# Reviewing a minibinder against a Pseudomonas TonB-domain protein

The target was a TonB C-terminal domain-containing protein from Pseudomonas, possibly just one domain of it.

Target sequence: MVKAPKAAVLLVLSAIAGCSTSPPEGATCTRPSSWTRHDEVKHIPGIDGTVRVEILIDRDATVKRARVVATDDPRLDETALQIARGLVFNQPTICDGKSYTQAAVLPFKFSPKSSKVQIK

The starting design was a 68-residue minibinder: QELLLSPEAYPYSDALQVVEVILYDADGNPLAGIRIIYRKDGSRRIELIRYWIEDGQVKEKILAAEEL

Predicted starting complex, target first:
Amino acid sequence: MVKAPKAAVLLVLSAIAGCSTSPPEGATCTRPSSWTRHDEVKHIPGIDGTVRVEILIDRDATVKRARVVATDDPRLDETALQIARGLVFNQPTICDGKSYTQAAVLPFKFSPKSSKVQIK
Amino acid sequence: QELLLSPEAYPYSDALQVVEVILYDADGNPLAGIRIIYRKDGSRRIELIRYWIEDGQVKEKILAAEEL
Repeated sequence: MVKAPKAAVLLVLSAIAGCSTSPPEGATCTRPSSWTRHDEVKHIPGIDGTVRVEILIDRDATVKRARVVATDDPRLDETALQIARGLVFNQPTICDGKSYTQAAVLPFKFSPKSSKVQIK
Repeated sequence: QELLLSPEAYPYSDALQVVEVILYDADGNPLAGIRIIYRKDGSRRIELIRYWIEDGQVKEKILAAEEL
């Protein structure tokens, strides 16, 4: 198993990993900035809380996988995952003209009313 | 399902639950959001939202809404 534990990137190595798995150091990148949604959200949990979902945005701008990395109540998790899996972004991460995968953590907030969105 | 060009804001008086997810840039500014309003009668509304900053304040616009 090849890892890159050093602060200097472990690039990665990877070695045989082709270049498409990580952008080169110093590359100029643009990241996804918007999305559309297409999925079937079927269940209403009826519980308040936040679920943080890590997604992998694939090179075709779709979500390749999603997993819960933090949750206020596990009964929220499946709904958050269903919404996350249905996201389609405006673009993948593009660095110097090439598409790359990108991980991101998105907070899903369940509440009785919408909140006022703030700068984090 | 049909999208409205400039959807009206939802009053929330009959909402059972709201789910929001927001995409932020690296500086912590919100860029995009999805808001799903589940109603007591079992219907739901999905809003796609654009965010931006003006004079230090977050502004939002509903780009599209679907009723399900």

The site on the target comprised a strand from Leu106 to Ser111, a hydrophobic surface including Trp35 and Ile83, a loop from Glu40 to Asp48, and the tail ending at Lys120. The binder's first strand paired with the target strand through backbone hydrogen bonds.

All structures and binding effects described here were computed, not measured. At each step, a script applied two swaps to the running best, so no outcome isolated a single swap.

## Step 1: alanine 9 to proline, isoleucine 22 to threonine

Binder Ala9, in a loop, had no steady target contact, while Ile22, on the first strand, lay against target Val117. Computed binding went up, and both swaps entered the running best. Thr22 only grazed target Trp35, Leu106, Pro107 and Val117, but binder Tyr24 gained contact with target Pro107. The smaller threonine may have let the strand settle closer, or Pro9, still away from the target, may have stiffened its loop.

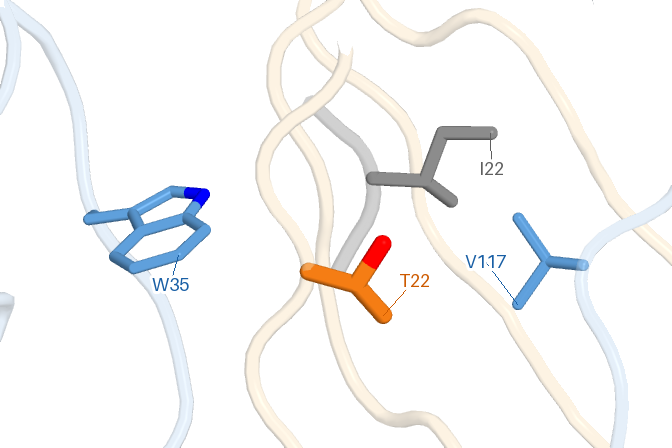
Isoleucine 22 to threonine near target Trp35 and Val117, with the old side chain gray, the new one orange and target residues blue. Dashes in these pictures mark polar contacts in a single prediction; the text counts only contacts that most of the models share.

## Step 2: leucine 16 to glycine, isoleucine 34 to valine

Binder Leu16, on the first strand, touched target Ile44, and Ile34, on the second, touched target Trp35 and Thr36. The variant scored far below the running best. The binder shifted, with Gly16 forming a backbone hydrogen bond to target Lys113 and Val34 retaining only target Trp35. Trimming two hydrophobic side chains probably cost more than the new bond returned.

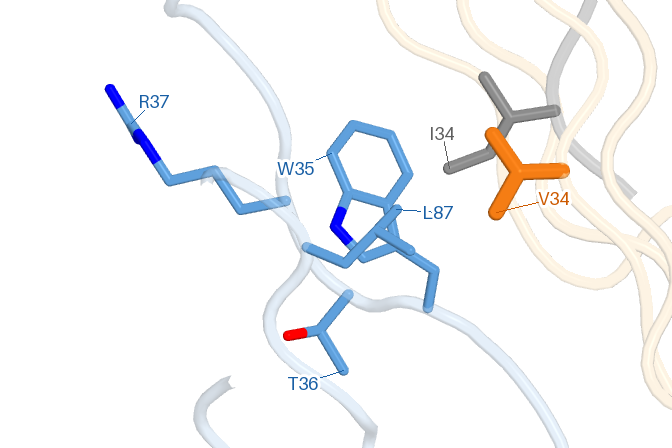
Isoleucine 34 to valine, with target Trp35, Thr36, Arg37 and Leu87.

## Step 3: alanine 26 to proline, tyrosine 38 to arginine

Binder loop residue Ala26 brushed target Arg31, while second-strand Tyr38 hydrogen-bonded to the backbone of target Val41 and leaned on target Ile44. The pair was computed to be strongly unfavorable. The binder could not be placed reliably, leaving its new contacts unknown. Proline may have distorted the loop, or charged arginine may have suited a partly hydrophobic spot poorly.

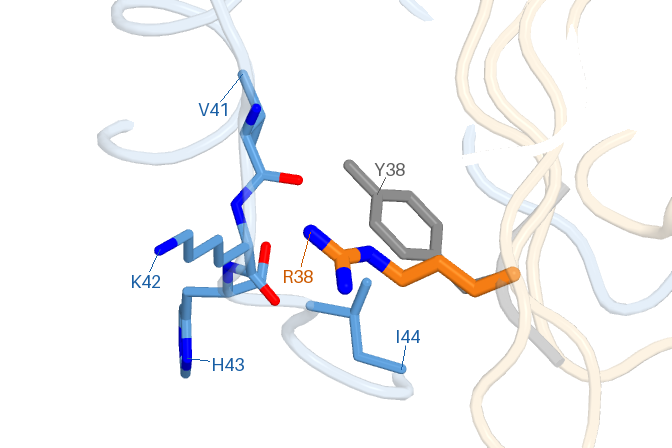
Tyrosine 38 to arginine, overlaid on the earlier pose beside target Val41 through Ile44.

## Step 4: valine 18 to glutamine, tyrosine 51 to isoleucine

Binder Val18 paired its backbone with target Ser111 and touched target Lys113; Tyr51, on the third strand, covered target Val117. Computed binding went down sharply. Gln18 added a hydrogen bond to target Lys113, but Ile51 fell out of contact, the pose moved, and binder Tyr12 and Glu20 lost target Ser114. A looser hold on the tail was the likely cost.

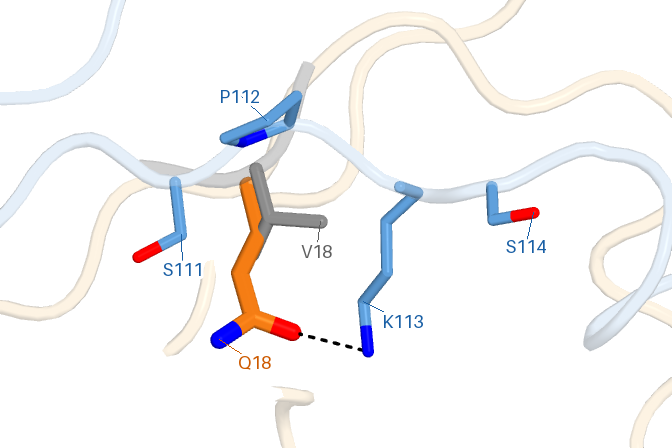
Valine 18 to glutamine, with target Ser111 through Ser114.

## Step 5: threonine 22 to isoleucine, alanine 26 to leucine

Binder Thr22 lightly touched target Trp35, Leu106, Pro107 and Val117, as Ala26 did target Arg31. These swaps were expected to reduce affinity. Ile22 again rested on target Val117 and Leu26 remained marginal, while hydrogen bonding to target Ser114 passed from binder Glu20 and Arg35 to Tyr12. The result hinted that threonine had contributed in step 1.

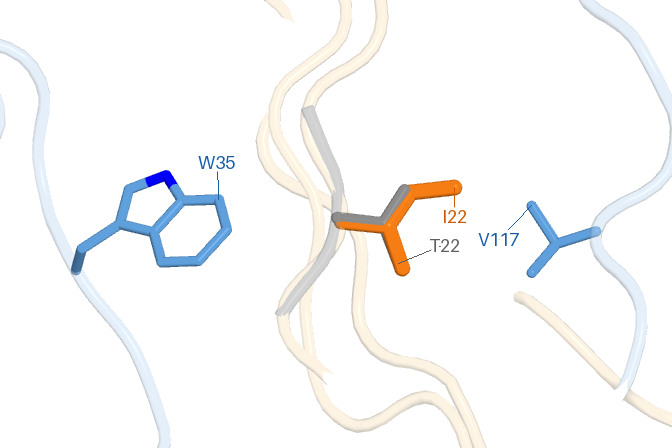
Threonine 22 to isoleucine, with target Trp35 and Val117.

## Step 6: leucine 23 to alanine, alanine 32 to arginine

On the binder's first strand, Leu23 sat against target Ser33 and Trp35; on its second, Ala32 met target Ser34. The design scored well below the running best. Arg32 hydrogen-bonded to the backbone of target Ser33, but Ala23 made no steady contact and binder Ile36 lost target Ile83. A polar bond probably could not replace hydrophobic cover over the tryptophan.

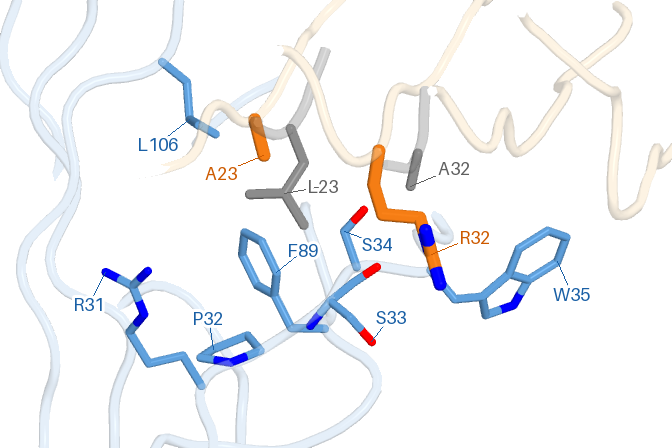
Leucine 23 to alanine and alanine 32 to arginine, with target Arg31 through Trp35, Phe89 and Leu106.

## Step 7: aspartate 27 to glutamate, isoleucine 34 to leucine

Binder Asp27, in a loop, just reached target Lys120, and Ile34 lay on target Trp35 and Thr36. The swaps were expected to enhance affinity, and both were carried into the running best. Leu34 bridged target Trp35 and His38, and binder Ile46 also gained that histidine. Since Glu27 had no steady contact, leucine was the likelier contributor, perhaps because branching farther from the backbone fitted it to both rings.

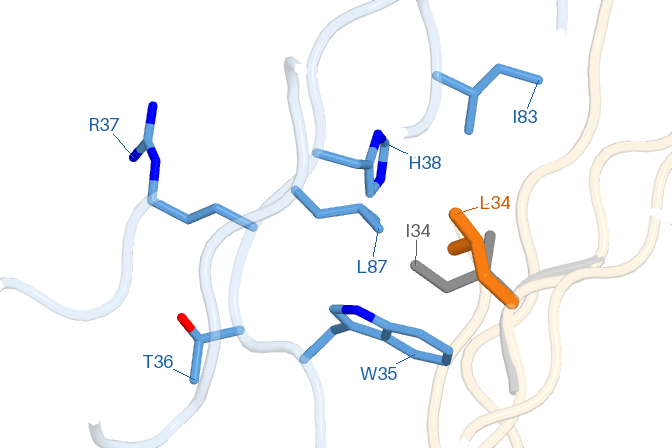
Isoleucine 34 to leucine, with target Trp35 through His38, Ile83 and Leu87.

## Step 8: arginine 44 to histidine, isoleucine 53 to alanine

On the binder's third strand, Arg44 formed a salt bridge with target Glu40, and Ile53 touched target Ile119. Computed binding went down. In a shifted pose, His44 only skimmed target Glu40 and Val41, and Ala53 lost the tail. Shortening both side chains plausibly removed a charge pair and a hydrophobic anchor together.

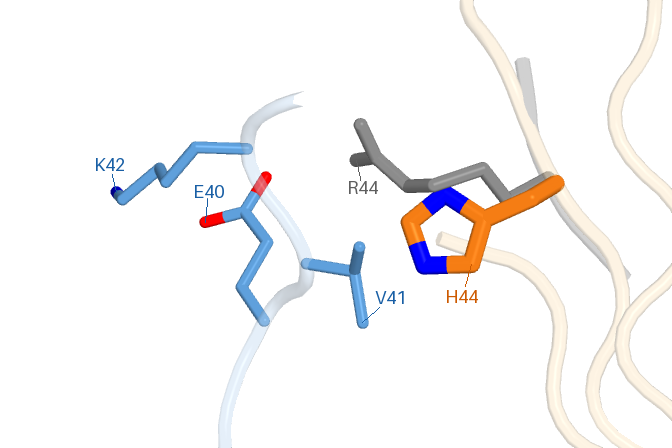
Arginine 44 to histidine, with target Glu40, Val41 and Lys42.

## Step 9: glutamine 17 to arginine, tyrosine 24 to glutamate

On the binder's first strand, Gln17 hydrogen-bonded to the target backbone at Gly46 and Ile47 and touched target Phe110, while Tyr24 contacted target Pro107 and Lys120. The combination was computed to be unfavorable. Arg17 made a salt bridge with target Asp48 but left target Phe110, and Glu24 only brushed target Arg31 and Pro107. The new charge pair apparently did not offset the lost packing.

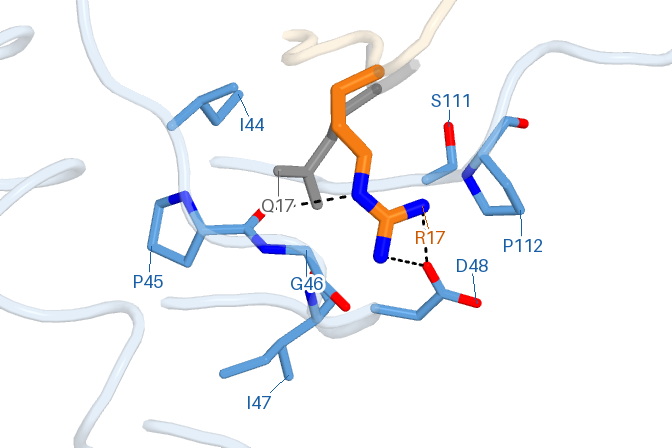
Glutamine 17 to arginine, with target Ile44 through Asp48, Ser111 and Pro112.

## Step 10: leucine 34 to isoleucine, arginine 44 to leucine

Binder Leu34 spanned target Trp35 and His38, and Arg44 paired with target Glu40. The change was expected to reduce affinity greatly. Ile34 kept only target Trp35, and Leu44 hardly reached target Val41. Giving up both the histidine contact and the salt bridge, with little in return, likely explained the drop.

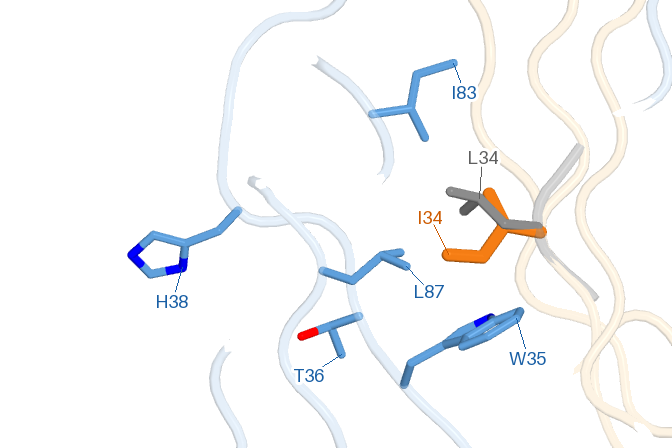
Leucine 34 to isoleucine, with target Trp35, Thr36, His38, Ile83 and Leu87.

## Step 11: alanine 32 to isoleucine, arginine 44 to tryptophan

Binder Ala32 touched target Ser34, while Arg44 held its salt bridge to target Glu40. Computed binding was essentially unchanged, and the running best stayed. Ile32 added target Trp35, and Trp44 lay against target Val41 and Ile44, though binder Tyr38 lost its hydrogen bond. New hydrophobic packing may have balanced the polar losses.

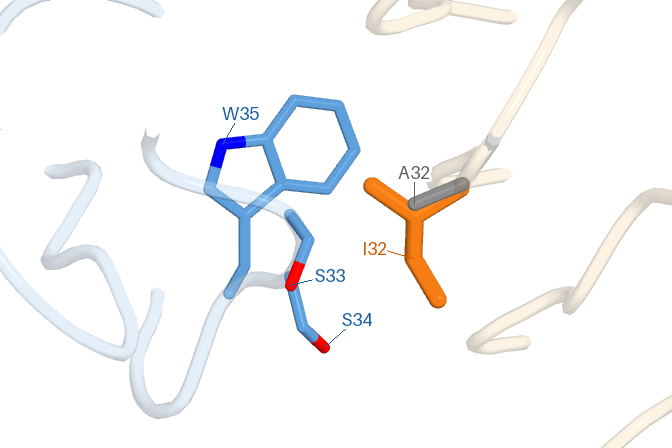
Alanine 32 to isoleucine, with target Ser33, Ser34 and Trp35.

## Step 12: glutamate 20 to asparagine, isoleucine 36 to methionine

Binder Glu20 paired its backbone with target Lys109, touched target Ser114 and hydrogen-bonded to target Ser115. Second-strand Ile36 met target Ile83. The variant scored far below the running best and yielded no dependable bound structure. Shorter, neutral asparagine may have failed to hold the serines, and flexible methionine may have supported the strand less well.

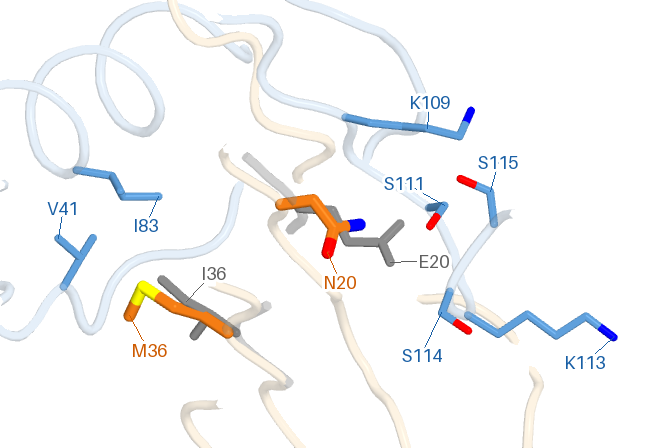
Glutamate 20 to asparagine and isoleucine 36 to methionine, overlaid on the earlier pose near target Ile83, Lys109, Ser114 and Ser115.

## Step 13: valine 18 to tyrosine, asparagine 29 to leucine

Binder Val18 engaged target Ser111 and Lys113, and loop residue Asn29 grazed target Ile119. Computed binding went down steeply. Tyr18 kept valine's contacts and Leu29 had no steady ones, while binder Tyr12, Tyr24 and Leu34 lost target Lys113, Pro107 and His38, respectively. The local contacts explained little, though the bulky ring may have disturbed the wider fit.

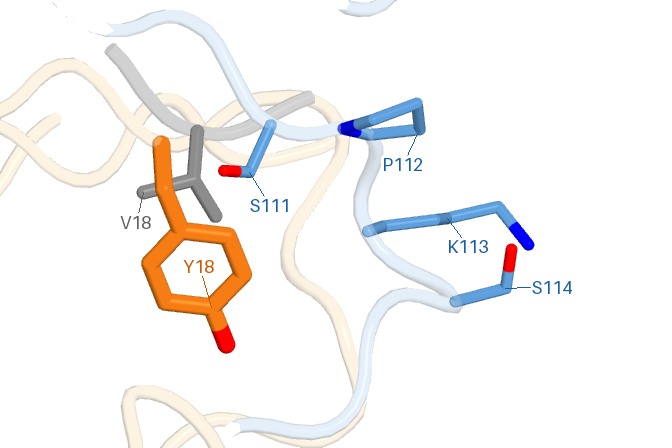
Valine 18 to tyrosine, with target Ser111 through Ser114.

## Step 14: glutamate 27 to aspartate, valine 58 to tryptophan

Binder Glu27 had no steady partner, whereas Val58, on the fourth strand, rested on target Val117 and Gln118. These swaps were computed to be unfavorable. Neither new residue held the target, and binder Glu20 lost contacts at target Ser114 and Ser115. Tryptophan was perhaps too large for the space beside the tail.

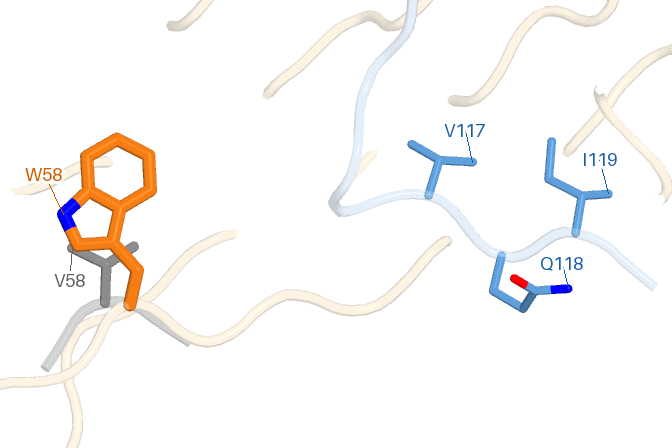
Valine 58 to tryptophan, with target Val117, Gln118 and Ile119.

## Step 15: leucine 16 to valine, threonine 22 to isoleucine

Binder Leu16 leaned on target Ile44, and Thr22 made glancing contacts that included target Val117. The result scored below the running best. Val16 merely brushed target His43, while Ile22 regained firm contact with target Val117. Valine was probably too short to replace leucine, and isoleucine again brought no evident benefit.

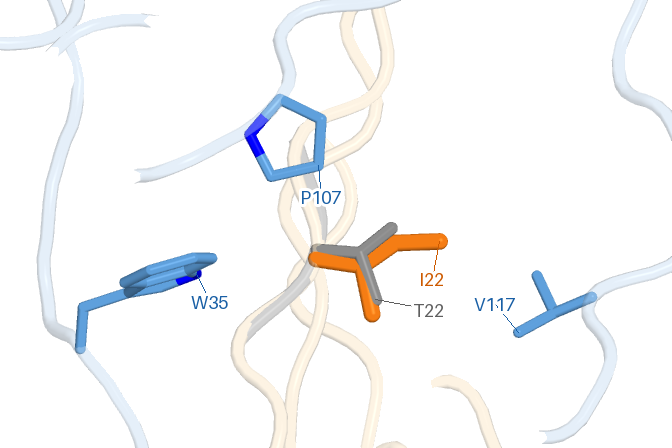
Threonine 22 to isoleucine, with target Trp35, Pro107 and Val117.

## Step 16: isoleucine 46 to alanine, glutamate 66 to arginine

Binder Ile46, on the third strand, pressed against target His38, which fourth-strand Glu66 touched only faintly. The pair was expected to reduce affinity. Ala46 still met the histidine, Arg66 had no steady contact, and binder Glu20 lost part of its hold on the tail. Alanine may have buried less of the ring, although the contacts gave no clear cause.

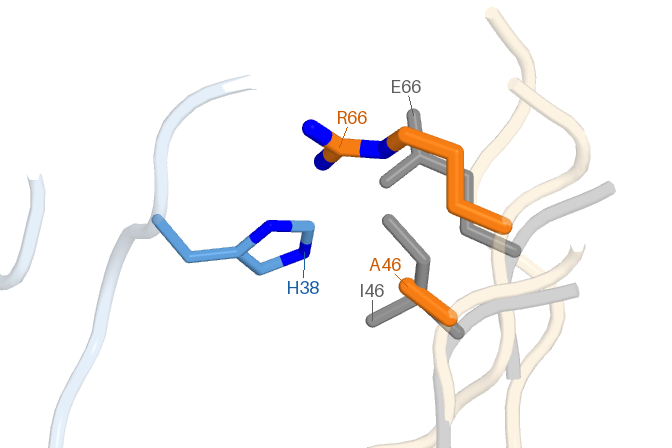
Isoleucine 46 to alanine and glutamate 66 to arginine, with target His38.

## Step 17: valine 18 to alanine, alanine 32 to phenylalanine

Binder Val18 bonded to target Ser111 and lay against target Lys113, while Ala32 met target Ser34. Computed binding went far down. Ala18 kept only the backbone bond, Phe32 spread across target Ser33 through Trp35, and the binder shifted, losing contacts at target Ser114 and Ser115. Phenylalanine may have displaced it, but the drop with each replacement of Val18 suggested that this compact, strand-favoring residue mattered.

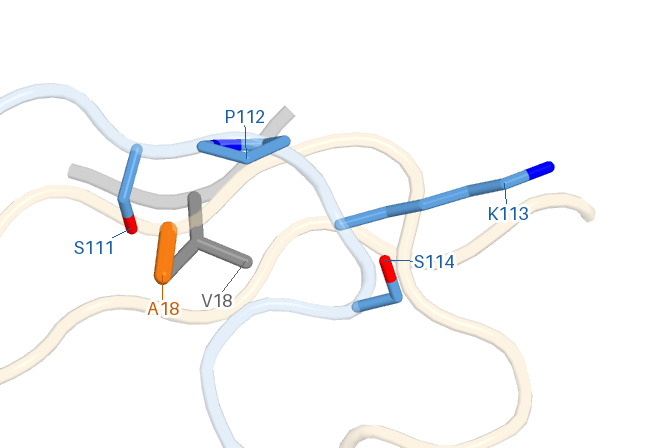
Valine 18 to alanine, with target Ser111 through Ser114.

## Step 18: leucine 23 to alanine, tyrosine 38 to phenylalanine

Binder Leu23 contacted target Ser33, Trp35 and Phe89, and Tyr38 lay along target Val41, Lys42 and Ile44, hydrogen-bonding to the valine's backbone. The swaps were computed to be unfavorable. Ala23 lost contact, while Phe38 touched target Val41 and His43 without the hydrogen bond. Both the missing leucine bulk and the missing hydroxyl could have contributed.

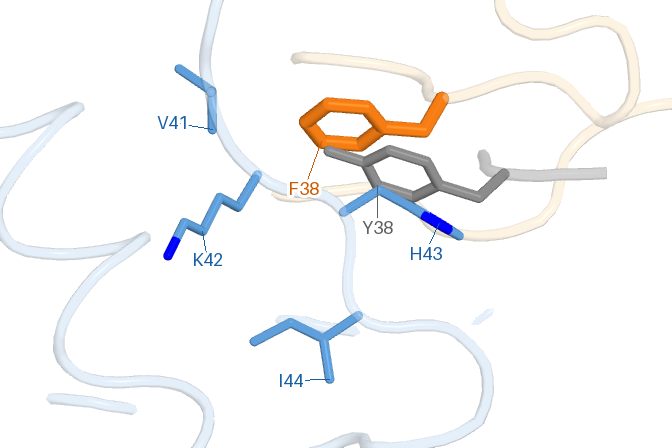
Tyrosine 38 to phenylalanine, with target Val41 through Ile44.

## The final design

The best design came from step 7 and scored far above the start, with a confidently predicted interface. It carried alanine 9 to proline, isoleucine 22 to threonine, aspartate 27 to glutamate and isoleucine 34 to leucine.

Final sequence: QELLLSPEPYPYSDALQVVEVTLYDAEGNPLAGLRIIYRKDGSRRIELIRYWIEDGQVKEKILAAEEL

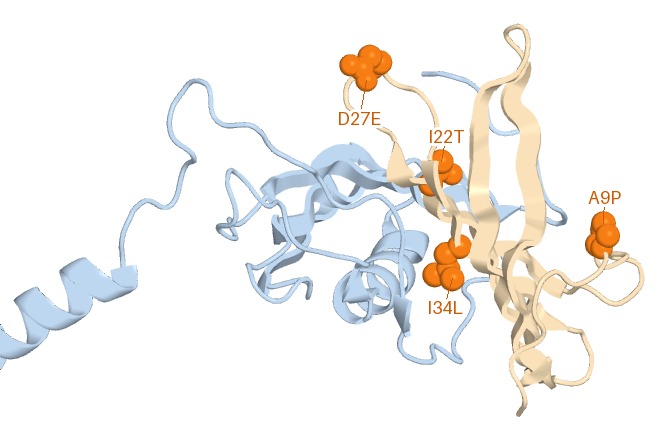
The final complex, with the target pale blue, the binder pale orange and side chains that differ from the start as orange spheres.

## What this target wants from a binder

The predictions favored a binder strand paired with target Lys109 and Ser111, with compact Val18 beside target Lys113 and Glu20 reaching the tail's serines. Binder Val19, Val21, Leu23 and Ile36 covered the hydrophobic surface around target Trp35, Ile83, Phe108 and Phe110. Leucine appeared preferable at binder position 34, where it joined Ile46 against target His38, and small, polar threonine at position 22.

Along the target's loop, the predictions favored binder Leu16 for hydrophobic reach, and Gln17 and Tyr38 for hydrogen bonds to the backbone. Binder position 44 seemed to need a side chain large enough to engage that loop: arginine, or tryptophan when accompanied by Ile32. Binder Tyr24, Tyr51, Ile53 and Val58 held the tail with aromatic and aliphatic side chains.

Because swaps came in pairs, these preferences remained inferences. The predictions generally disfavored trimming hydrophobic anchors, adding large rings at binder positions 18 or 58, and trading existing packing for a new hydrogen bond or salt bridge.